Side-chain edits in a minibinder for a DUF2867 protein

The target, a DUF2867 domain-containing protein from Actinomycetota: MTEQLPFLDEHRIVVPADAETTWRAVNQVVERFSGRLATGYAWAVGAADLKAAGPRPLAEGSTVPGFRVAAAEPPRLLALAGRHRFSEYRLTFRLEPGPEGQTLVRAESRARFPGVFGAGYRLLVIGSGGHVLGMRRMLGTIARLARN

The starting design, a 72-residue minibinder: SIEEQAEFHLRLAREIFEVMIKAKSPEEAAEAKKEETAKVKAKHPEVTDEQLKNFAALGQQMVFLYKFINGQ

Structure prediction before any mutation:
């Protein structure tokens, strides 16, 4: 029925905080996608979800520009889904026990890139290293926010 | 092949990127995008208006990625 999107990659970081603190940091980073710059880029690529709306704290049905929350199981799982003119994608954060009471955050990306323009977008975003850089910066921000 | 077509389309999107990245304001970038999109249409009349929108969107994404990767 619903097809699972192809696996793209997974990035992870050990956050020096417990799961509840780390969960709040993940939510904070996702909420930062509600800025004017992020909204402008979502509009430009024709994202299905253009506005921050729905339940807060983030729960199933919540939106931010470019994403809709497909599942939320505090403090362990936040799954975001989205689509725009070049891609359909899912970003899933899983928070697992890490060493010494810390939290392992796993950010899994799944995506498809339909047609010629999707293939072009894939070459641009994946081939440039932009996706990997963006994921690593986001995880670093989560760790920074969780430290305090 | 679909990859060859994608590479050709990325070359056209690059033309739009190159004029936009030189702009010094959002207004200047929007005007440069509009002007270069019209030039692409004139040079490639077989390209539909929907394809032009996609080229312009890809060029804009190139600007975003360039600035993002270079820390701007």

The site on the target was mostly helical and largely nonpolar. Binder helix 1 lay against target G115, V116, F117, A119, G120 and L123. Binder helix 3 ran from target F117 and the loop residues R85 and F86, past Y41, V45, Y121 and L124, to G130, L133, G134 and R137.

All structures and outcomes here came from computation, not from experiment. Each design was built on and compared with the working design, the best so far, which at first was the starting sequence. Edits always refer to binder residues.

Under A57->E, predicted binding to the target was worse. The alanine in helix 3 had rested against target F86, whereas the glutamate design could not be placed with confidence. A charged group probably paid too much to shed its water beside an aromatic ring. Alanine stayed.

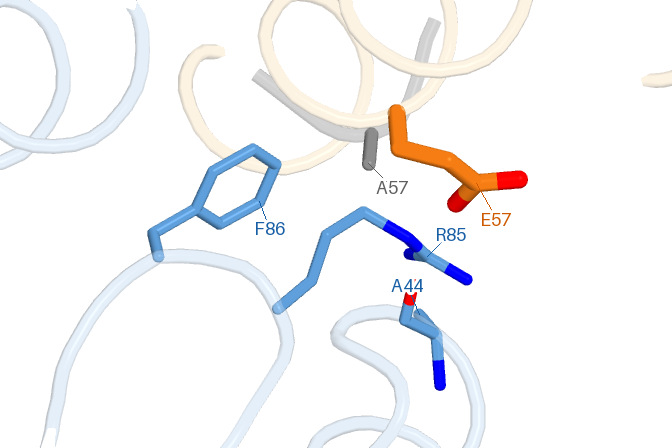
Binder A57->E is shown with target A44, R85 and F86, with the old side chain in gray, the new one in orange and target residues in blue. Throughout, dashed lines are the polar contacts of just the one model drawn; only those that persist from model to model count as bonds in the text.

With L65->T, modelled binding deteriorated versus the working design. This helix 3 leucine had met target L124, and with threonine no reliable arrangement of the complex emerged. Threonine is shorter, more polar and less suited to a helix, any of which may have mattered. Leucine was kept.

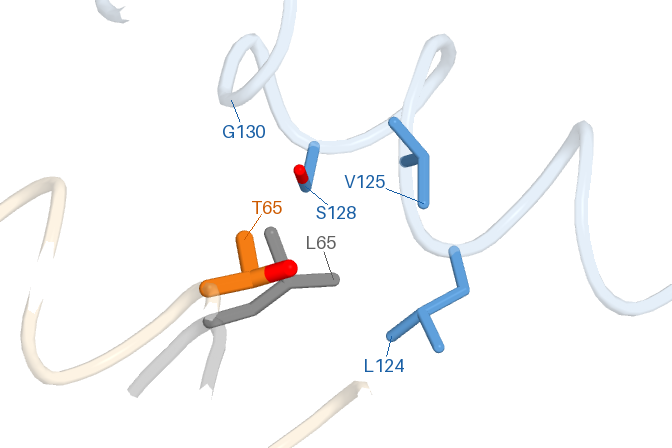
Binder L65->T is shown with target L124, V125, S128 and G130.

Benchmarked against the working design, the I2->M design ranked about equally for predicted binding. Near the start of helix 1, isoleucine had touched target G115 and V116. The longer methionine also reached A119, but the added contact brought no clear benefit, and the edit was not adopted.

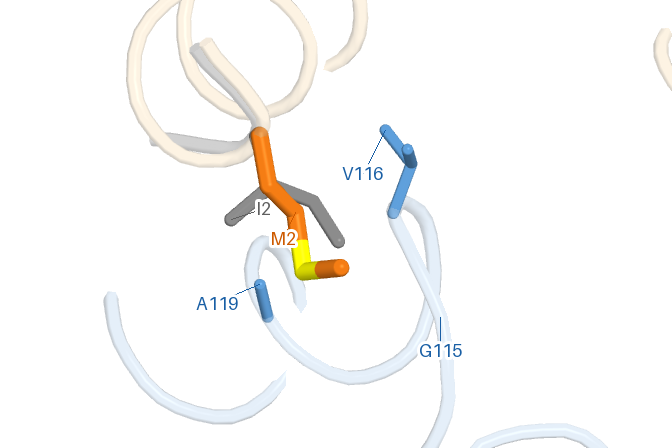
Binder I2->M is shown with target G115, V116 and A119.

Under G71->Q, computed binding was essentially unaffected. This loop glycine had made no lasting contact with the target, while glutamine lay against target R137. A contact between flexible polar side chains may gain little over leaving both in water. Glycine remained.

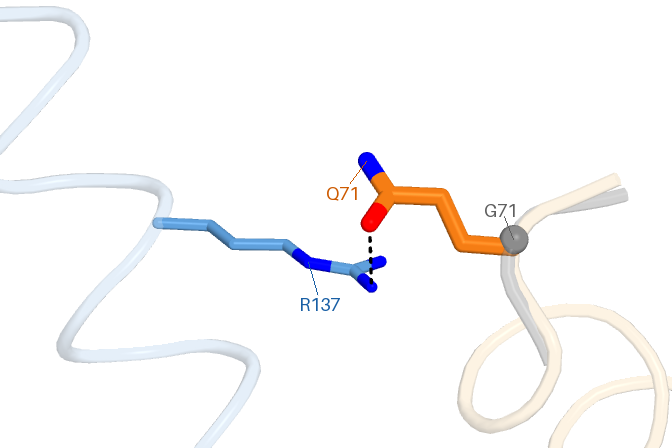
Binder G71->Q is shown with target R137.

After M62->D, predicted binding fell below that of the working design. Methionine in helix 3 had packed against target L124, and the aspartate design had no dependable placement. A short, charged side chain was probably a poor substitute beside that hydrocarbon surface. The edit was dropped.

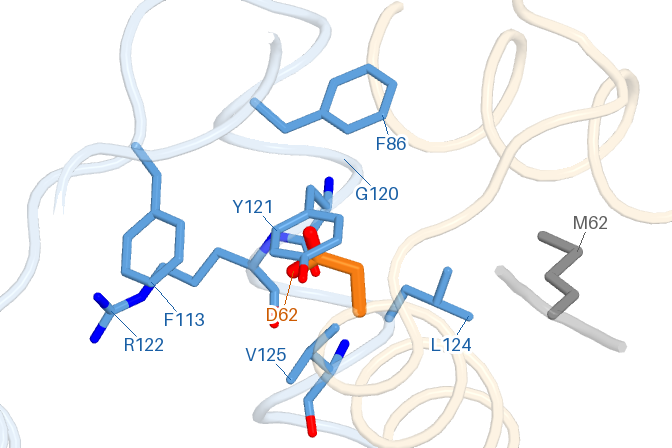
Binder M62->D is overlaid on the earlier design's pose, with target residues including G120, Y121, L124 and V125.

Set against the working design, F68->K ranked lower for modelled binding. Late in helix 3, phenylalanine had covered target L133, G134 and R137, with a backbone hydrogen bond to R137. The lysine design's position on the target was uncertain. Losing the ring and bringing a positive charge near the arginine were both plausible costs, and phenylalanine stayed.

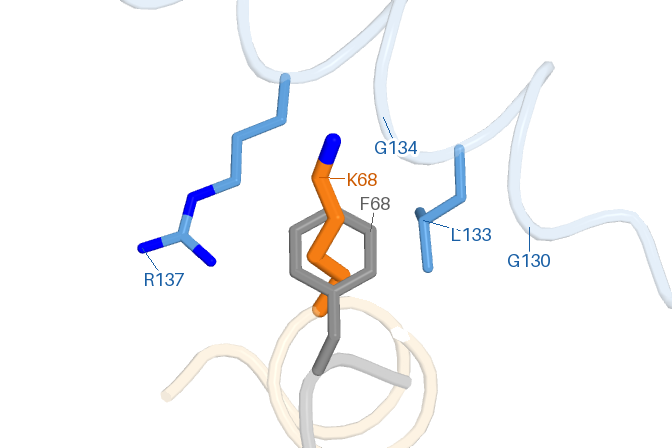
Binder F68->K is shown with target G130, L133, G134 and R137.

Under Q61->V, predicted binding to the target was far better. Glutamine, midway along helix 3, had touched target V45 and Y121. Valine kept Y121, gave up V45 and met Y41 and L124. A compact nonpolar side chain likely suited these rings and the leucine better than an amide, which needs hydrogen-bond partners when buried. This became the working design.

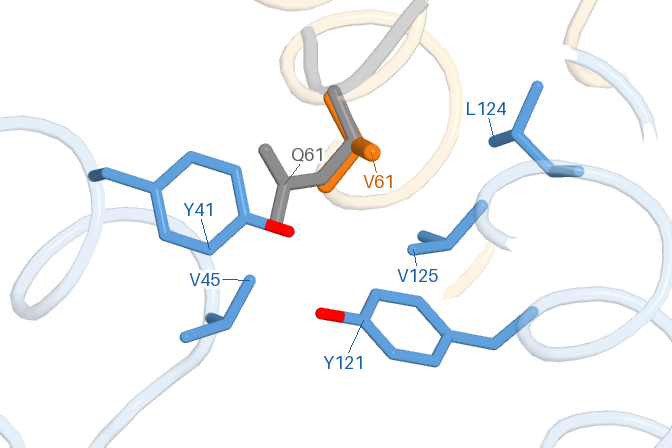
Binder Q61->V is shown with target Y41, V45, Y121, L124 and V125.

With I2->Y, computed binding deteriorated versus the new working design. There, isoleucine had touched only target V116. Tyrosine added target G115, and binder L10 gained target L124. These contacts did not explain the decline, and isoleucine was retained.

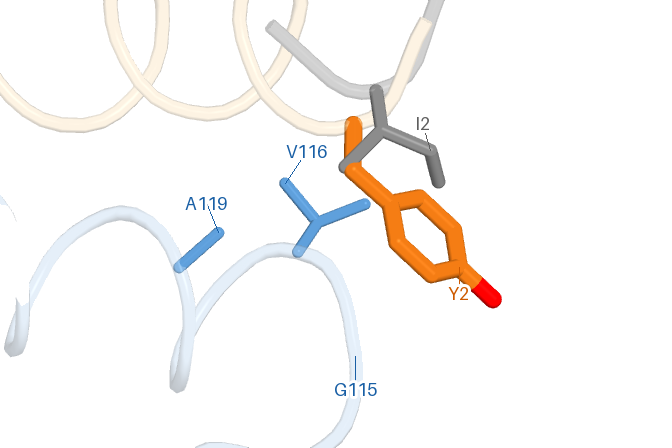
Binder I2->Y is shown with target G115, V116 and A119.

Compared with the working design, H9->F ranked about equally for predicted binding. Both rings at this helix 1 position lay against target V116 and F117, but with phenylalanine, binder F55 and L58 lost touch with F117. The more hydrophobic ring may simply have traded one route to that residue for another. Histidine stayed.

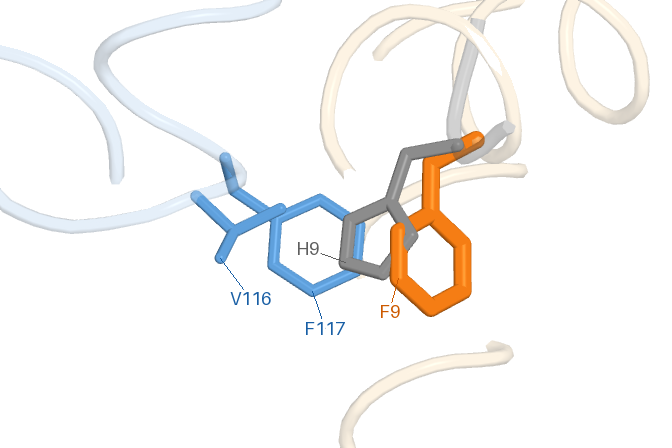
Binder H9->F is shown with target V116 and F117.

Under L58->M, modelled binding was largely unchanged. Leucine in helix 3 had sat among target F86, F117 and Y121, and methionine kept these neighbors while extending to L124. This aromatic patch seemed to accept either nonpolar side chain, so leucine remained.

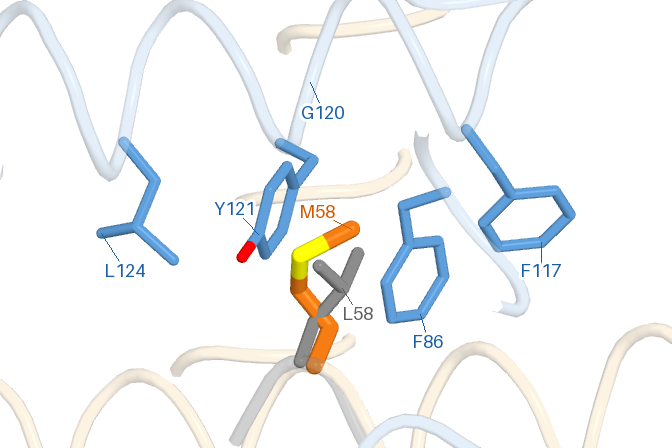
Binder L58->M is shown with target F86, F117, G120, Y121 and L124.

With Q5->M and M62->V together, predicted binding deteriorated sharply versus the working design. In helix 1, glutamine had packed against target V116, which methionine only grazed. In helix 3, valine still met target L124, as methionine had. The looser contact at position 5 or the shorter, branched side chain at 62 could have been responsible, but their effects could not be separated. Neither was kept.

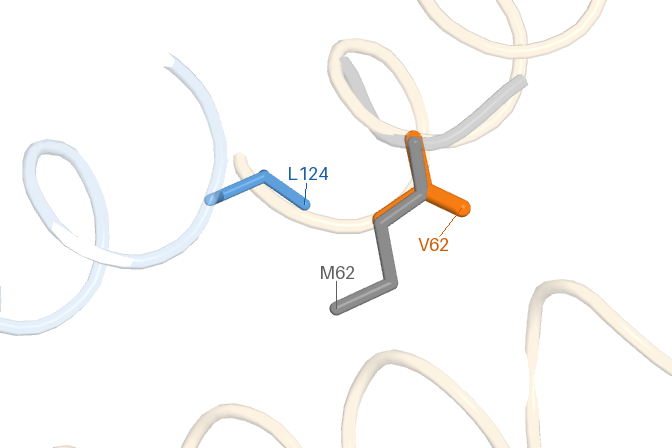
Binder M62->V is shown with target L124.

Benchmarked against the working design, the design with E7->R and A57->I ranked higher for computed binding. Glutamate in helix 1 had no consistent target contact, and arginine just brushed target L123. At 57, isoleucine kept alanine's contact with target F86 and added V45 and R85. Binder K53 also came against target R85, bringing like charges close. Fuller nonpolar packing at 57 would fit both this result and the poor showing of glutamate there, although neither edit was tested alone. Both were carried forward.

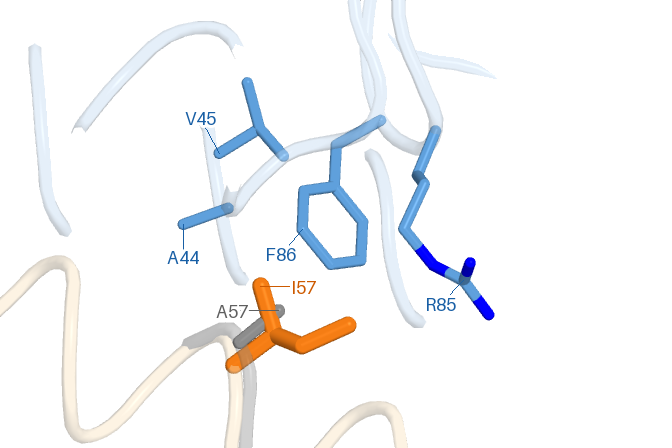
Binder A57->I is shown with target A44, V45, R85 and F86.

Under L10->F, predicted binding to the target was far worse. Leucine in helix 1 had lain over target G120 and L123. Phenylalanine met L124 instead, and binder A6 lost target A119. Glycine and alanine let a neighboring helix approach closely, and the bulky ring probably disturbed that fit. Leucine stayed.

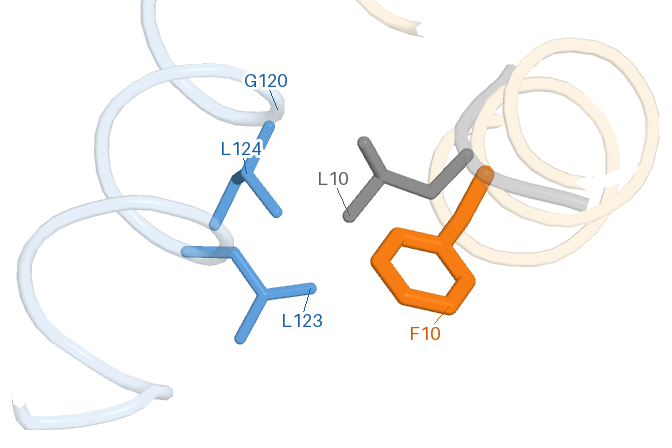
Binder L10->F is shown with target G120, L123 and L124.

With F55->I, modelled binding improved over the working design. Both side chains at this helix 3 position touched target F117. Elsewhere, binder F64 gained target G40, while binder K53, L58 and I69 lost their packing against target R85, F117 and S128, respectively. A smaller aliphatic residue may have let the helix settle differently, though the contacts gave no clear reason for the gain. The edit joined the working design.

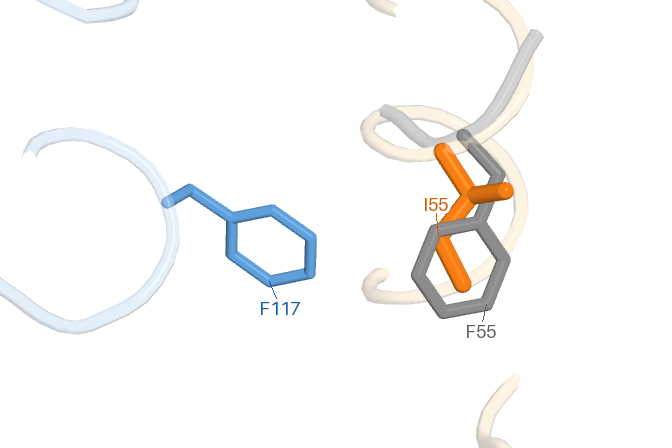
Binder F55->I is shown with target F117.

Set against the working design, the pair I2->T and V47->L ranked about equally for predicted binding. Threonine, branched like isoleucine, preserved the contact with target V116. Neither valine nor leucine at loop position 47 engaged the target steadily. The similar contacts matched the similar result, and neither edit was adopted.

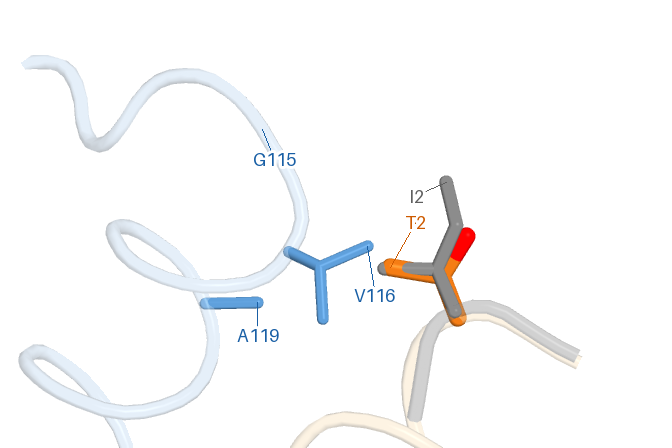
Binder I2->T is shown with target G115, V116 and A119.

Under F64->G, computed binding was about the same. The helix 3 ring had rested on target L37, G40 and Y41, and glycine maintained none of these contacts. Why the loss cost so little was unclear, but it suggested that a side chain can touch the target while contributing little. Phenylalanine remained.

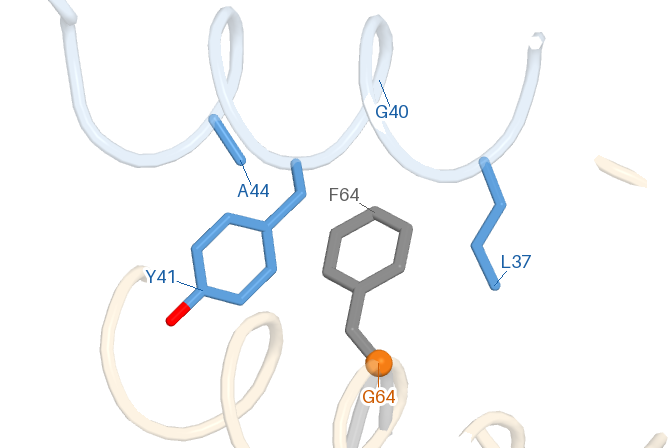
Binder F64->G is shown with target L37, G40, Y41 and A44.

With I55->L and F68->Y, predicted binding held steady versus the working design. Leucine touched target F117 as isoleucine had. Tyrosine kept phenylalanine's contacts with target L133, G134 and R137 and added a backbone hydrogen bond to R137. Binder K53, L58 and I69 regained target R85, F117 and S128, respectively. Each edit preserved its side chain's general character, which may be why the pair was tolerated. Neither was carried forward.

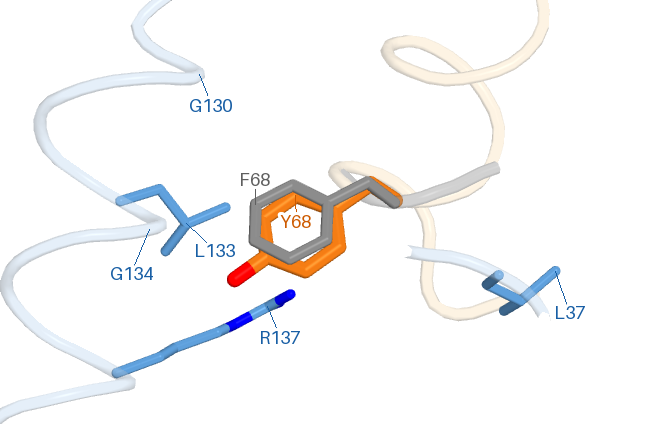
Binder F68->Y is shown with target L37, G130, L133, G134 and R137.

The best design overall carried E7->R, F55->I, A57->I and Q61->V, and ranked far above the start for predicted binding.

Its sequence: SIEEQARFHLRLAREIFEVMIKAKSPEEAAEAKKEETAKVKAKHPEVTDEQLKNIAILGQVMVFLYKFINGQ

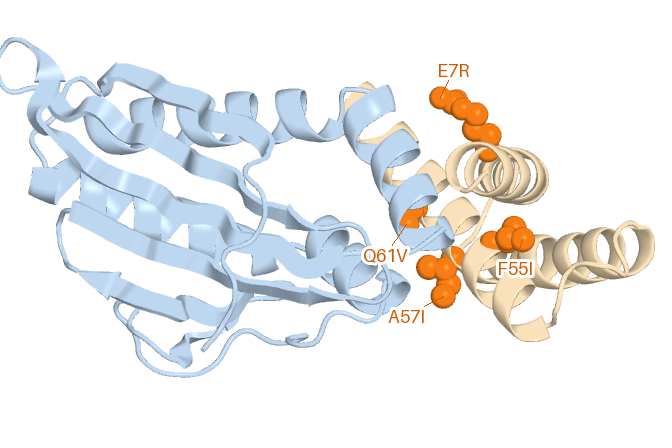
The final complex is shown with the target in pale blue, the binder in pale orange and the side chains that differ from the start as orange spheres.

In this confidently modelled complex, binder helices 1 and 3 covered the nonpolar face of the site. Target R85 supplied polar contacts, forming a salt bridge with binder E50 and a hydrogen bond with binder N54, although no edit tested their value.

The predictions favored a binder with nonpolar side chains along helix 3. The clearest preference was for a compact valine at 61, against target Y41, Y121 and L124. They also favored an aliphatic residue over phenylalanine at 55, beside target F117, and isoleucine at 57, beside target V45, R85 and F86, at least when paired with binder R7. Binder M62 and L65 were worth keeping against target L124, as was an aromatic ring at 68 over target L133, G134 and R137. In helix 1, leucine was preferred at 10, over target G120 and L123. Binder positions 9, 58, 64 and 71 tolerated the replacements tried, and position 2 tolerated some. The predictions argued against acidic residues at 57 or 62, threonine at 65, lysine at 68, methionine at 5 combined with valine at 62, and bulky rings at 2 and especially 10.